# Reshaping a minibinder for diadenosine hexaphosphate hydrolase

A glutamate stands out on one strand of diadenosine hexaphosphate hydrolase from Alphaproteobacteria, placing a negative charge beside a nonpolar stretch of valine, leucine and proline. This mixed surface is the target site for a 69-residue minibinder. All structures and outcomes here come from computational prediction, and nothing has been measured in a laboratory.

Target sequence: MPEQSKTTMNQLFPQTAPGAVDADAVLPRRQVAALCWRKHKGRKEVLLITSRDTGRWVVPKGWPIEGLTAAQSALQEAWEEAGVRADADKARFIGRFVYHKGLRDGRTLPVEAELYKVRLRDDEMRDRFPEARERRRLWVTPRKAAKLVDEPELQDILRRF

Starting binder: MTEEEKIVERVIRKNLPDLDMSKYSIVLVIRGDRIYAVFFRPDGSVHTVASIRKRDERLITAYTPIIER

Predicted structure:
């Protein structure tokens, strides 16, 4: 799980917010994401999918689900968007990346995704899944994946993967 | 000042020089390698949230929070 703590100081850096506004309430919106990977013909491959909005290559991601852990939420998104059926207990936090989510009114907002890696067995991928008609899936090496995704922090994670 | 506060000061002065830190109360929320600096106006409203990566002192994003509804 990602580590969380708060540290503040006195006049310029008070320990608590002035007034009633909670500092946590104004942070970038949080999502969860899955880096699904496999060993195929002696090489690591990672799973990318097409974004419904732009057609760009992304990892499965979405909002945290009430009642689920962050890892469970990431795997639920991987199921819905990519047909992945894997055990959340095998998922491991590997980093964060920010992306800019487009809103219906034309604005964008920064969203911070917590990324969980999970290794798939051959039987943990399905061809029939909720968004199968809306998403293409691609298995590629981490280095090629880094060239295909747009987010600099995700590119860095993939290059070191 | 803590190390995180020193990092925030350096990053803001370098990357957002037009943001006069003396006009705000800056509350830090720390999540692992990420520092969030929340800039409060004297009236308690939020002017800016800056997200900073600690390990290389990089400004990741800065924005004014969107008020929904």

The binder lays its strands across target V26, L27 and P28 and reaches the glutamate, target E112. Its first strand and helix meet the target's N-terminal segment. Each round is compared with the baseline, the best design so far. Target residues are labelled as such, and all others belong to the binder.

## Round 1: Y63D

Y63D is predicted to be tolerated, with no real gain, so the baseline stays. On strand 4, tyrosine hydrogen-bonds to the backbone of target V26 and rests against target P28 and P110. Aspartate keeps the latter proline contact and bonds to target H100. Contacts with the target's N-terminal segment also rearrange, so the even result may reflect compensation.

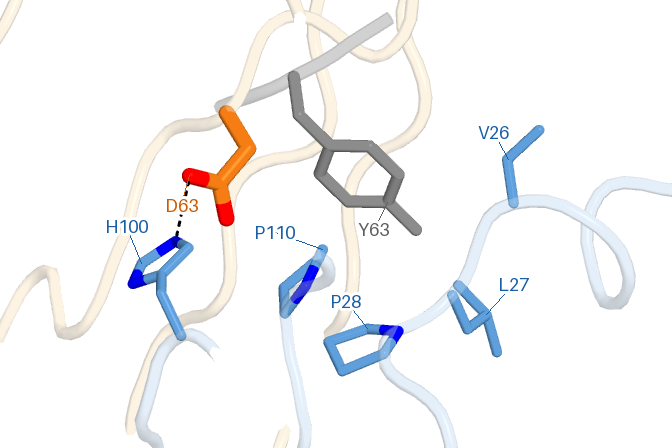
Y63D is shown with the old side chain in gray, the new one in orange, and target V26, P28, H100 and P110 in blue. These views use one predicted model apiece and draw its polar contacts as dashes; the text goes by what most predictions agree on, which may be fewer bonds.

## Round 2: Y36I

With Y36I, predicted binding is far weaker. This strand 2 tyrosine lies against target L27, P28 and E112 and hydrogen-bonds to the glutamate. The variant cannot be placed reliably, plausibly because isoleucine has neither the ring's reach nor its hydroxyl.

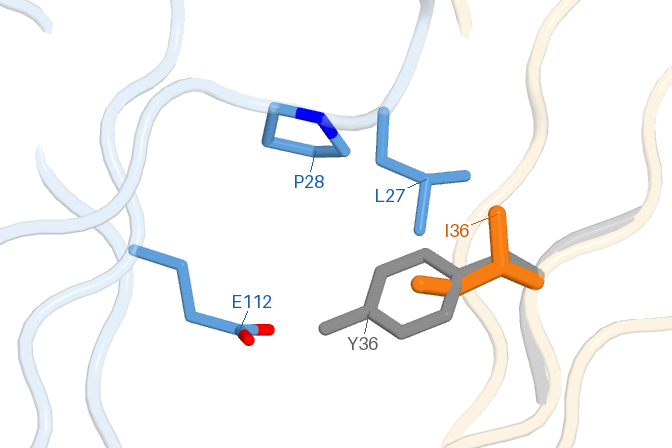
Y36I is overlaid on the baseline pose beside target L27, P28 and E112.

## Round 3: F40L, R53Y and Y63W

Together, F40L, R53Y and Y63W make a much poorer predicted binder. They alter a strand 2 ring touching target A17, P18, V21 and A23, remove a strand 3 salt bridge to target E153, and replace the tyrosine bonded to target V26. No dependable pose emerges, and the blame cannot be divided.

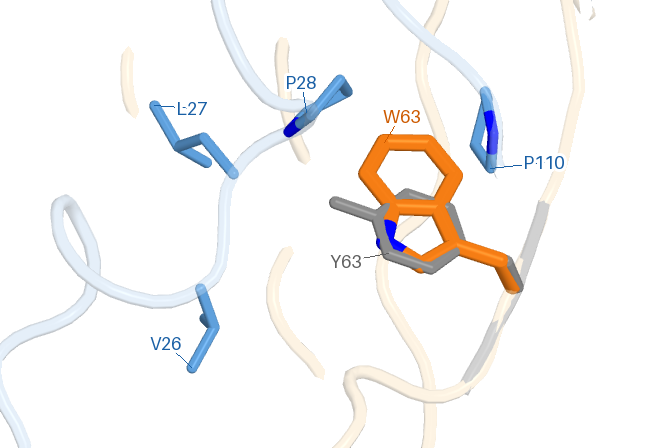
Y63W is overlaid on the baseline pose near target V26, P28 and P110.

## Round 4: I26T

I26T is computed to be unfavorable. On strand 1, I26 pairs its backbone with target L12 while its side chain meets target L12 and F13. Smaller, more polar threonine probably suits these greasy neighbors less well, though its placement is uncertain.

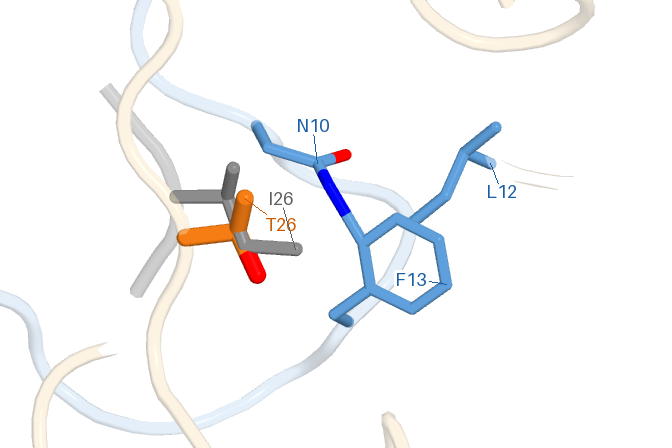
I26T appears with target N10, L12 and F13.

## Round 5: I26F

Predicted affinity is lower with I26F. Phenylalanine offers target L12 and F13 a nonpolar surface, yet the complex is no longer modelled with confidence. Taken with threonine, this suggests that isoleucine's shape matters as well as its hydrophobicity.

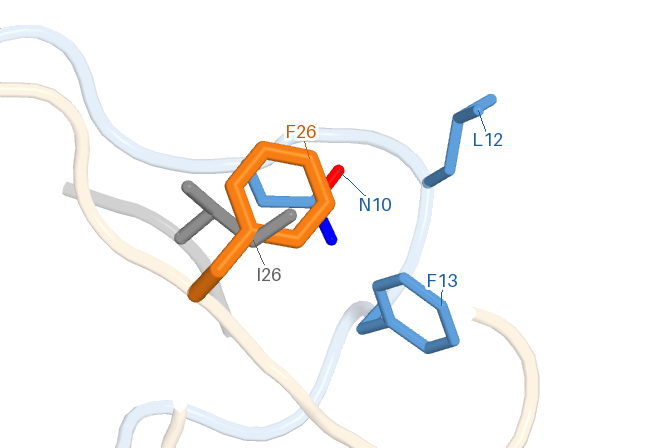
I26F appears with target N10, L12 and F13.

## Round 6: I26W, G44W and Y63M

The combination of I26W, G44W and Y63M is predicted to be severely damaging. It enlarges the side chain facing target L12 and F13, adds bulk at a loop glycine grazing target V21, and removes the ring against target P28. Crowding is possible, but there is no reliable pose to confirm it.

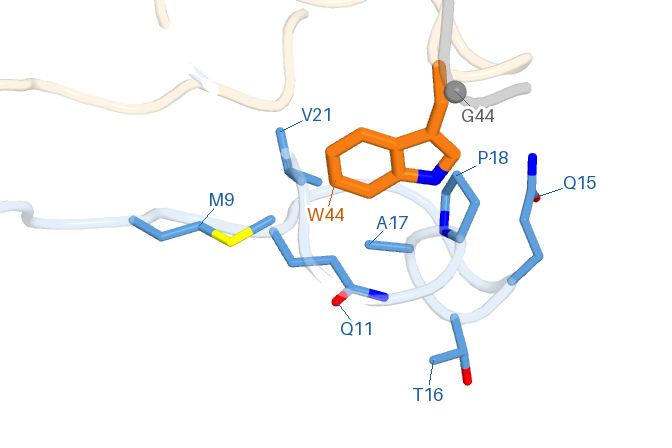
G44W is drawn with target residues including T16, A17, P18 and V21.

## Round 7: E68R

E68R gives a poorer predicted binder. The loop glutamate forms a salt bridge with target R29, whereas arginine finds no lasting partner, as expected when like charges meet. Packing between Y36 and target E112 is among the contacts lost elsewhere.

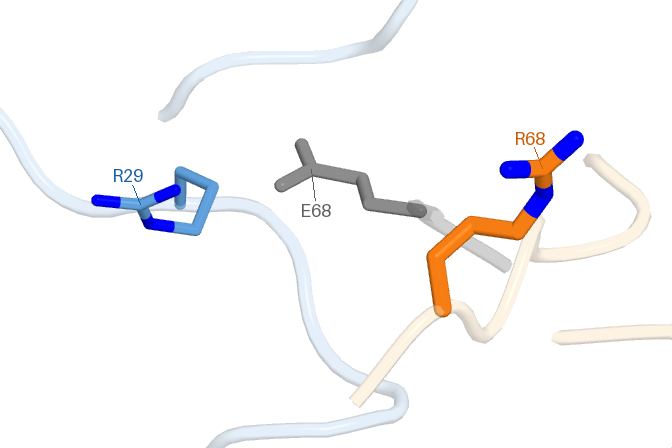
E68R is shown with target R29.

## Round 8: V27D, I30S and V49M

Predicted binding is much weaker after V27D, I30S and V49M. In the baseline, V27 on strand 1 touches target P14, V49 on strand 3 touches target V26, and I30 has no stable partner. The variant has no trustworthy pose. Making strand 1 more polar may hurt, but so may the longer methionine.

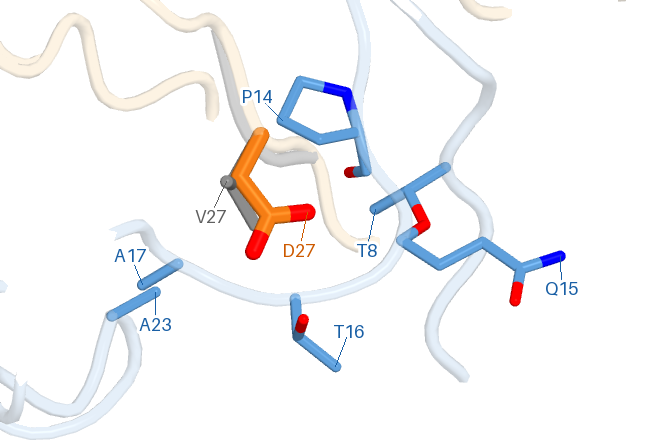
V27D is overlaid on the baseline pose near target P14, T16 and A23.

## Round 9: I30Y, R31N and I66E

I30Y, R31N and I66E are computed to be highly unfavorable as a set. On strand 1, I30 and R31 have little contact to lose, while loop residue I66 leans on target R107 and L109. With the variant's position unresolved, the contacts do not identify a cause.

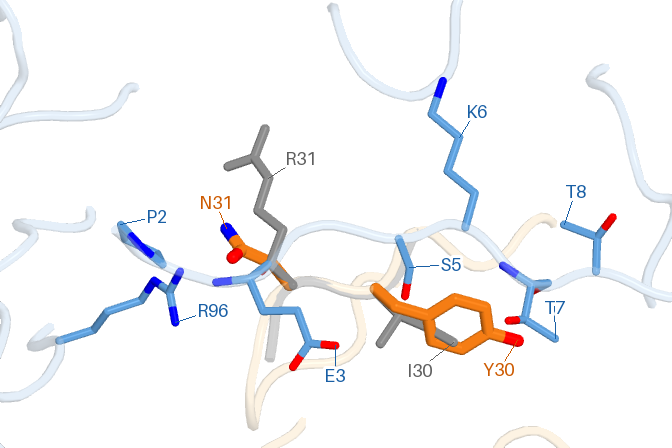
R31N and I30Y are overlaid on the baseline pose near target E3, S5, T7 and R96.

## Round 10: V8M

V8M leaves predicted affinity about the same and is not kept. The helix 1 valine only brushes target F13, and methionine makes no persistent contact. Meanwhile, I26 loses its backbone pairing with target L12 and I30 gains one with target K6, suggesting that this target segment has several comparable arrangements.

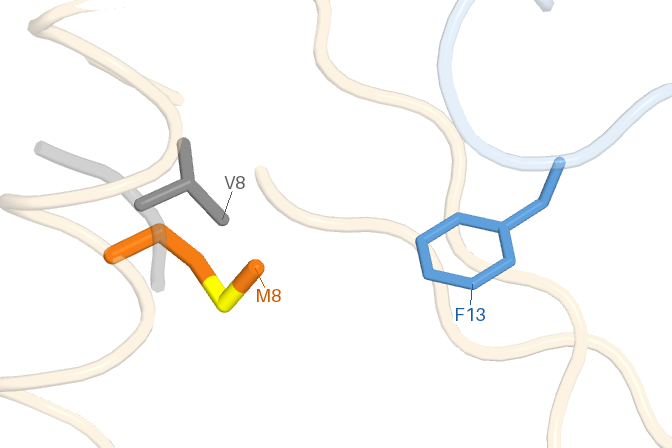
V8M is shown with target F13.

## Round 11: S51K

S51K is predicted to be strongly damaging. The strand 3 serine sits just within reach of target E112, so lysine might seem a natural salt-bridge partner. Yet no convincing pose results, perhaps because a long, charged side chain cannot fit beside target P28 and V98.

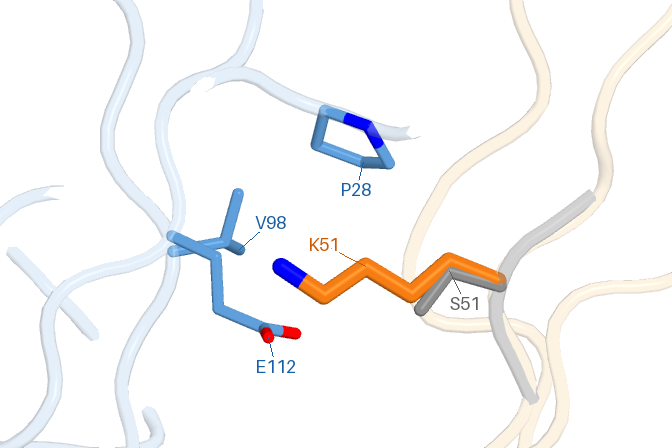
S51K is overlaid on the baseline pose among target P28, V98 and E112.

## Round 12: E5D, F40Q and R53Y

With E5D, F40Q and R53Y, predicted affinity is lower. The set shortens a helix residue touching target F13, puts an amide by nonpolar target V21 and A23, and removes the charge paired with target E153. Any of these could contribute, and the new geometry is uncertain.

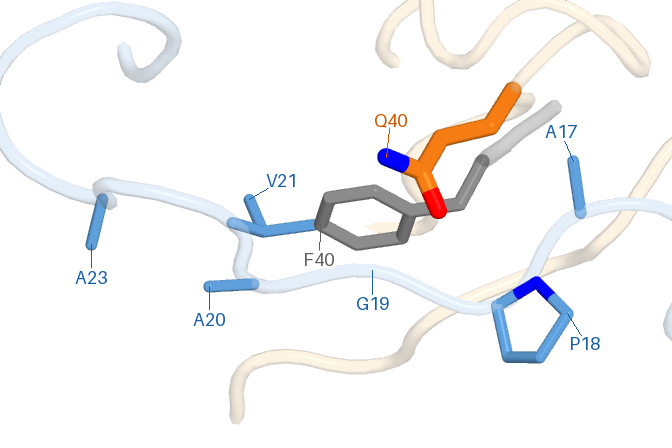
F40Q appears with target A17, P18, V21 and A23.

## Round 13: V8F, R31V and Y36E

Combining V8F, R31V and Y36E yields a far poorer predicted binder. V8 and R31 make only glancing contacts, whereas Y36 bonds to target E112, which a glutamate could repel. That reading agrees with round 2, but the variant lacks a credible pose and no substitution is isolated.

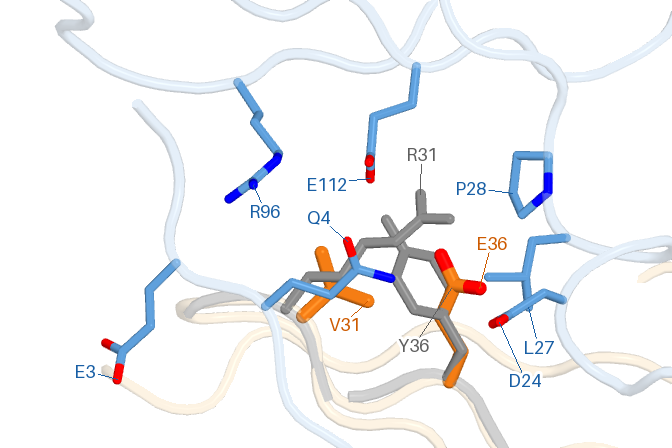
Y36E and R31V are overlaid on the baseline pose near target D24, L27, P28 and E112.

## Round 14: T61S

T61S is predicted to be advantageous and enters the baseline. On strand 4, threonine skims target H100 and P110. Serine, a methyl group smaller, skims only the proline, and I66 loses contact with target L109. These small differences do not explain the gain.

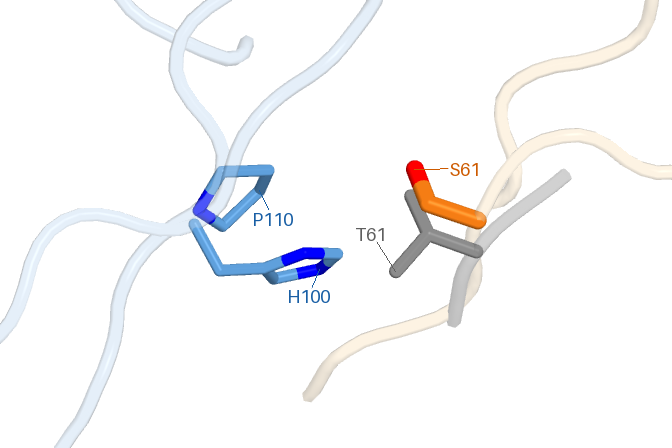
T61S is shown with target H100 and P110.

## Round 15: S25R

Predicted binding is stronger with S25R, which is carried forward. The strand 1 serine touches target P14 and P18 in the baseline, while arginine lies against target F13. The pose shifts, bringing E5 and L28 onto target M9 and V29 onto target K6. Arginine's long, flat-ended side chain suits an aromatic neighbor, though the benefit may come from the wider rearrangement.

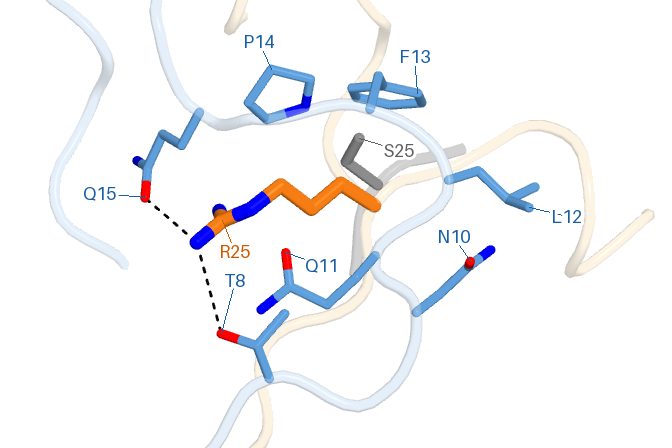
S25R is drawn with target residues including T8, F13 and P14.

## Round 16: V8W

V8W is computed to be unfavorable. The helix valine now nestles against target M9, whereas tryptophan only grazes target L12. The pose moves, and strand 1 trades backbone bonds with target E3 and S5 for bonds with target T7 and L12. The bulky ring may force a less suitable strand alignment.

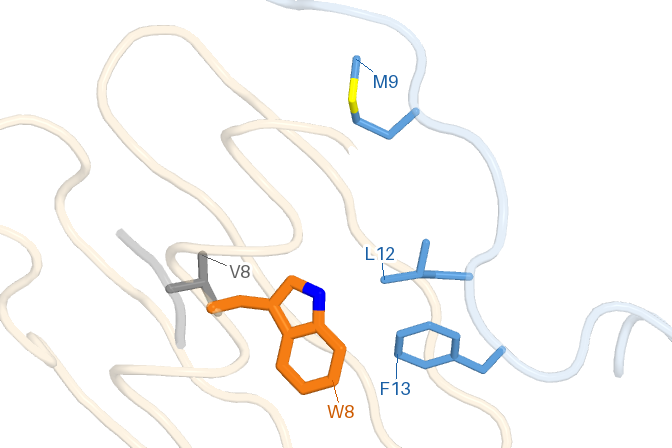
V8W appears with target M9, L12 and F13.

## Round 17: F40Y, T48L and S51V

F40Y, T48L and S51V together give higher predicted affinity, and all three join the baseline. Where F40 touches target A23, tyrosine hydrogen-bonds to the backbones of target V21 and A23 and rests against that valine. Position 51 exchanges a hydrogen bond to target E112 for nonpolar contact with target P28. Position 48, also on strand 3, has no consistent contact before or after.

Elsewhere, R58 gains a salt bridge to target D156 and S61 a hydrogen bond to target H100. The added hydroxyl and the compact valine both look useful, but neither is tested alone.

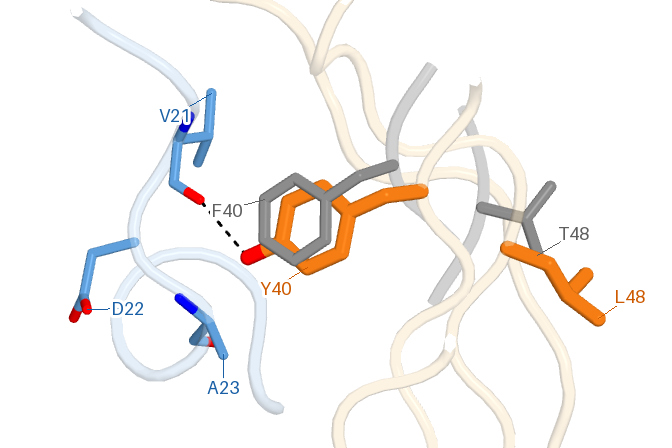
F40Y and T48L are shown with target V21, D22 and A23.

## Round 18: Y63Q

Y63Q makes predicted binding far weaker. Glutamine still touches target H100 and bonds to target T108, but gives up tyrosine's bond to the target V26 backbone and its packing against target P28 and P110. New I66 contacts do not make up the difference. Because aspartate is tolerated in round 1, the ring's value probably depends on the surrounding pose and on what replaces it.

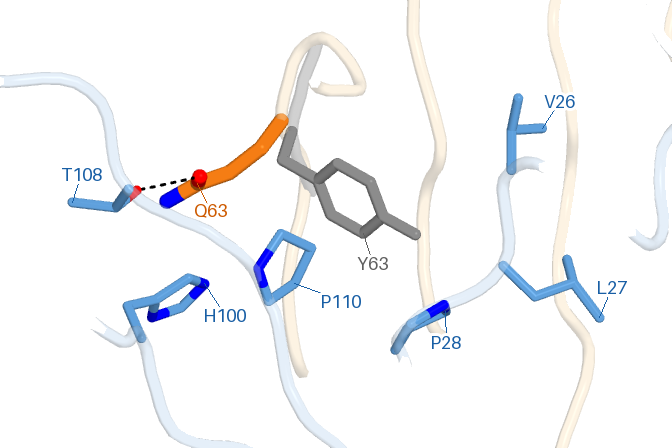
Y63Q appears with target V26, P28, H100, T108 and P110.

## Round 19: V38R

V38R is predicted to be very damaging. The strand 2 valine fits against target A23 and V26, and the arginine variant cannot be positioned with confidence. Burying a large, charged group against these small nonpolar residues is likely to be costly.

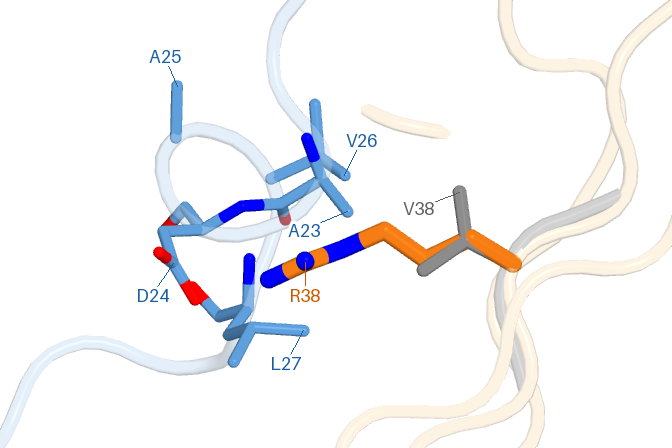
V38R is overlaid on the baseline pose near target A23, D24 and V26.

## The final design and what the target wants

The best design comes from round 17. It carries S25R, F40Y, T48L, S51V and T61S, and is a far better predicted binder than the start.

Final sequence: MTEEEKIVERVIRKNLPDLDMSKYRIVLVIRGDRIYAVFYRPDGSVHLVAVIRKRDERLISAYTPIIER

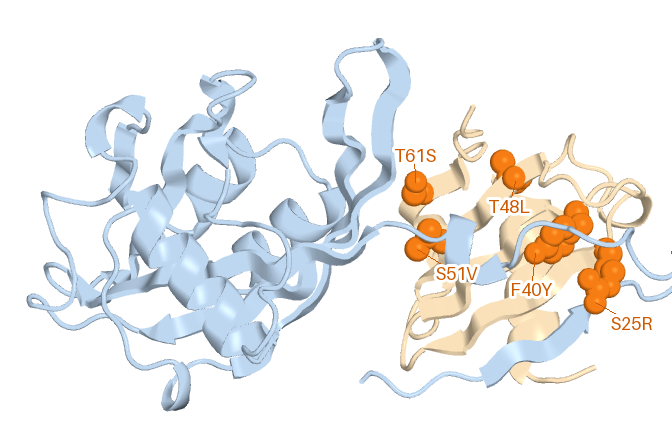
The final complex shows the target in pale blue and the binder in pale orange, with side chains that differ from the start as orange spheres.

The predictions favor compact nonpolar side chains over target A23, V26 and P28, supplied by V38, V46, V49 and V51. Around them, tyrosines combine packing with hydrogen bonding: Y36 reaches target E112, Y40 the backbones of target V21 and A23, and Y63 the backbone of target V26.

Along strand 1, the favored model pairs the backbones of I26, L28 and I30 with target M9, T7 and S5, while V8 covers target M9. Isoleucine fares best among the residues tried at 26. Serine is preferred at 61, and arginine at 25, where it ends up against target T8 and T16. Positive charge complements the acidic patch of target E112, E153 and D156 through R34, R53 and R58.

The predictions disfavor long, charged side chains at 38 and 51, tryptophan at 8, and charge reversal at 68. They also argue against giving up the tyrosine at 36 or, in the final pose, exchanging the one at 63 for glutamine.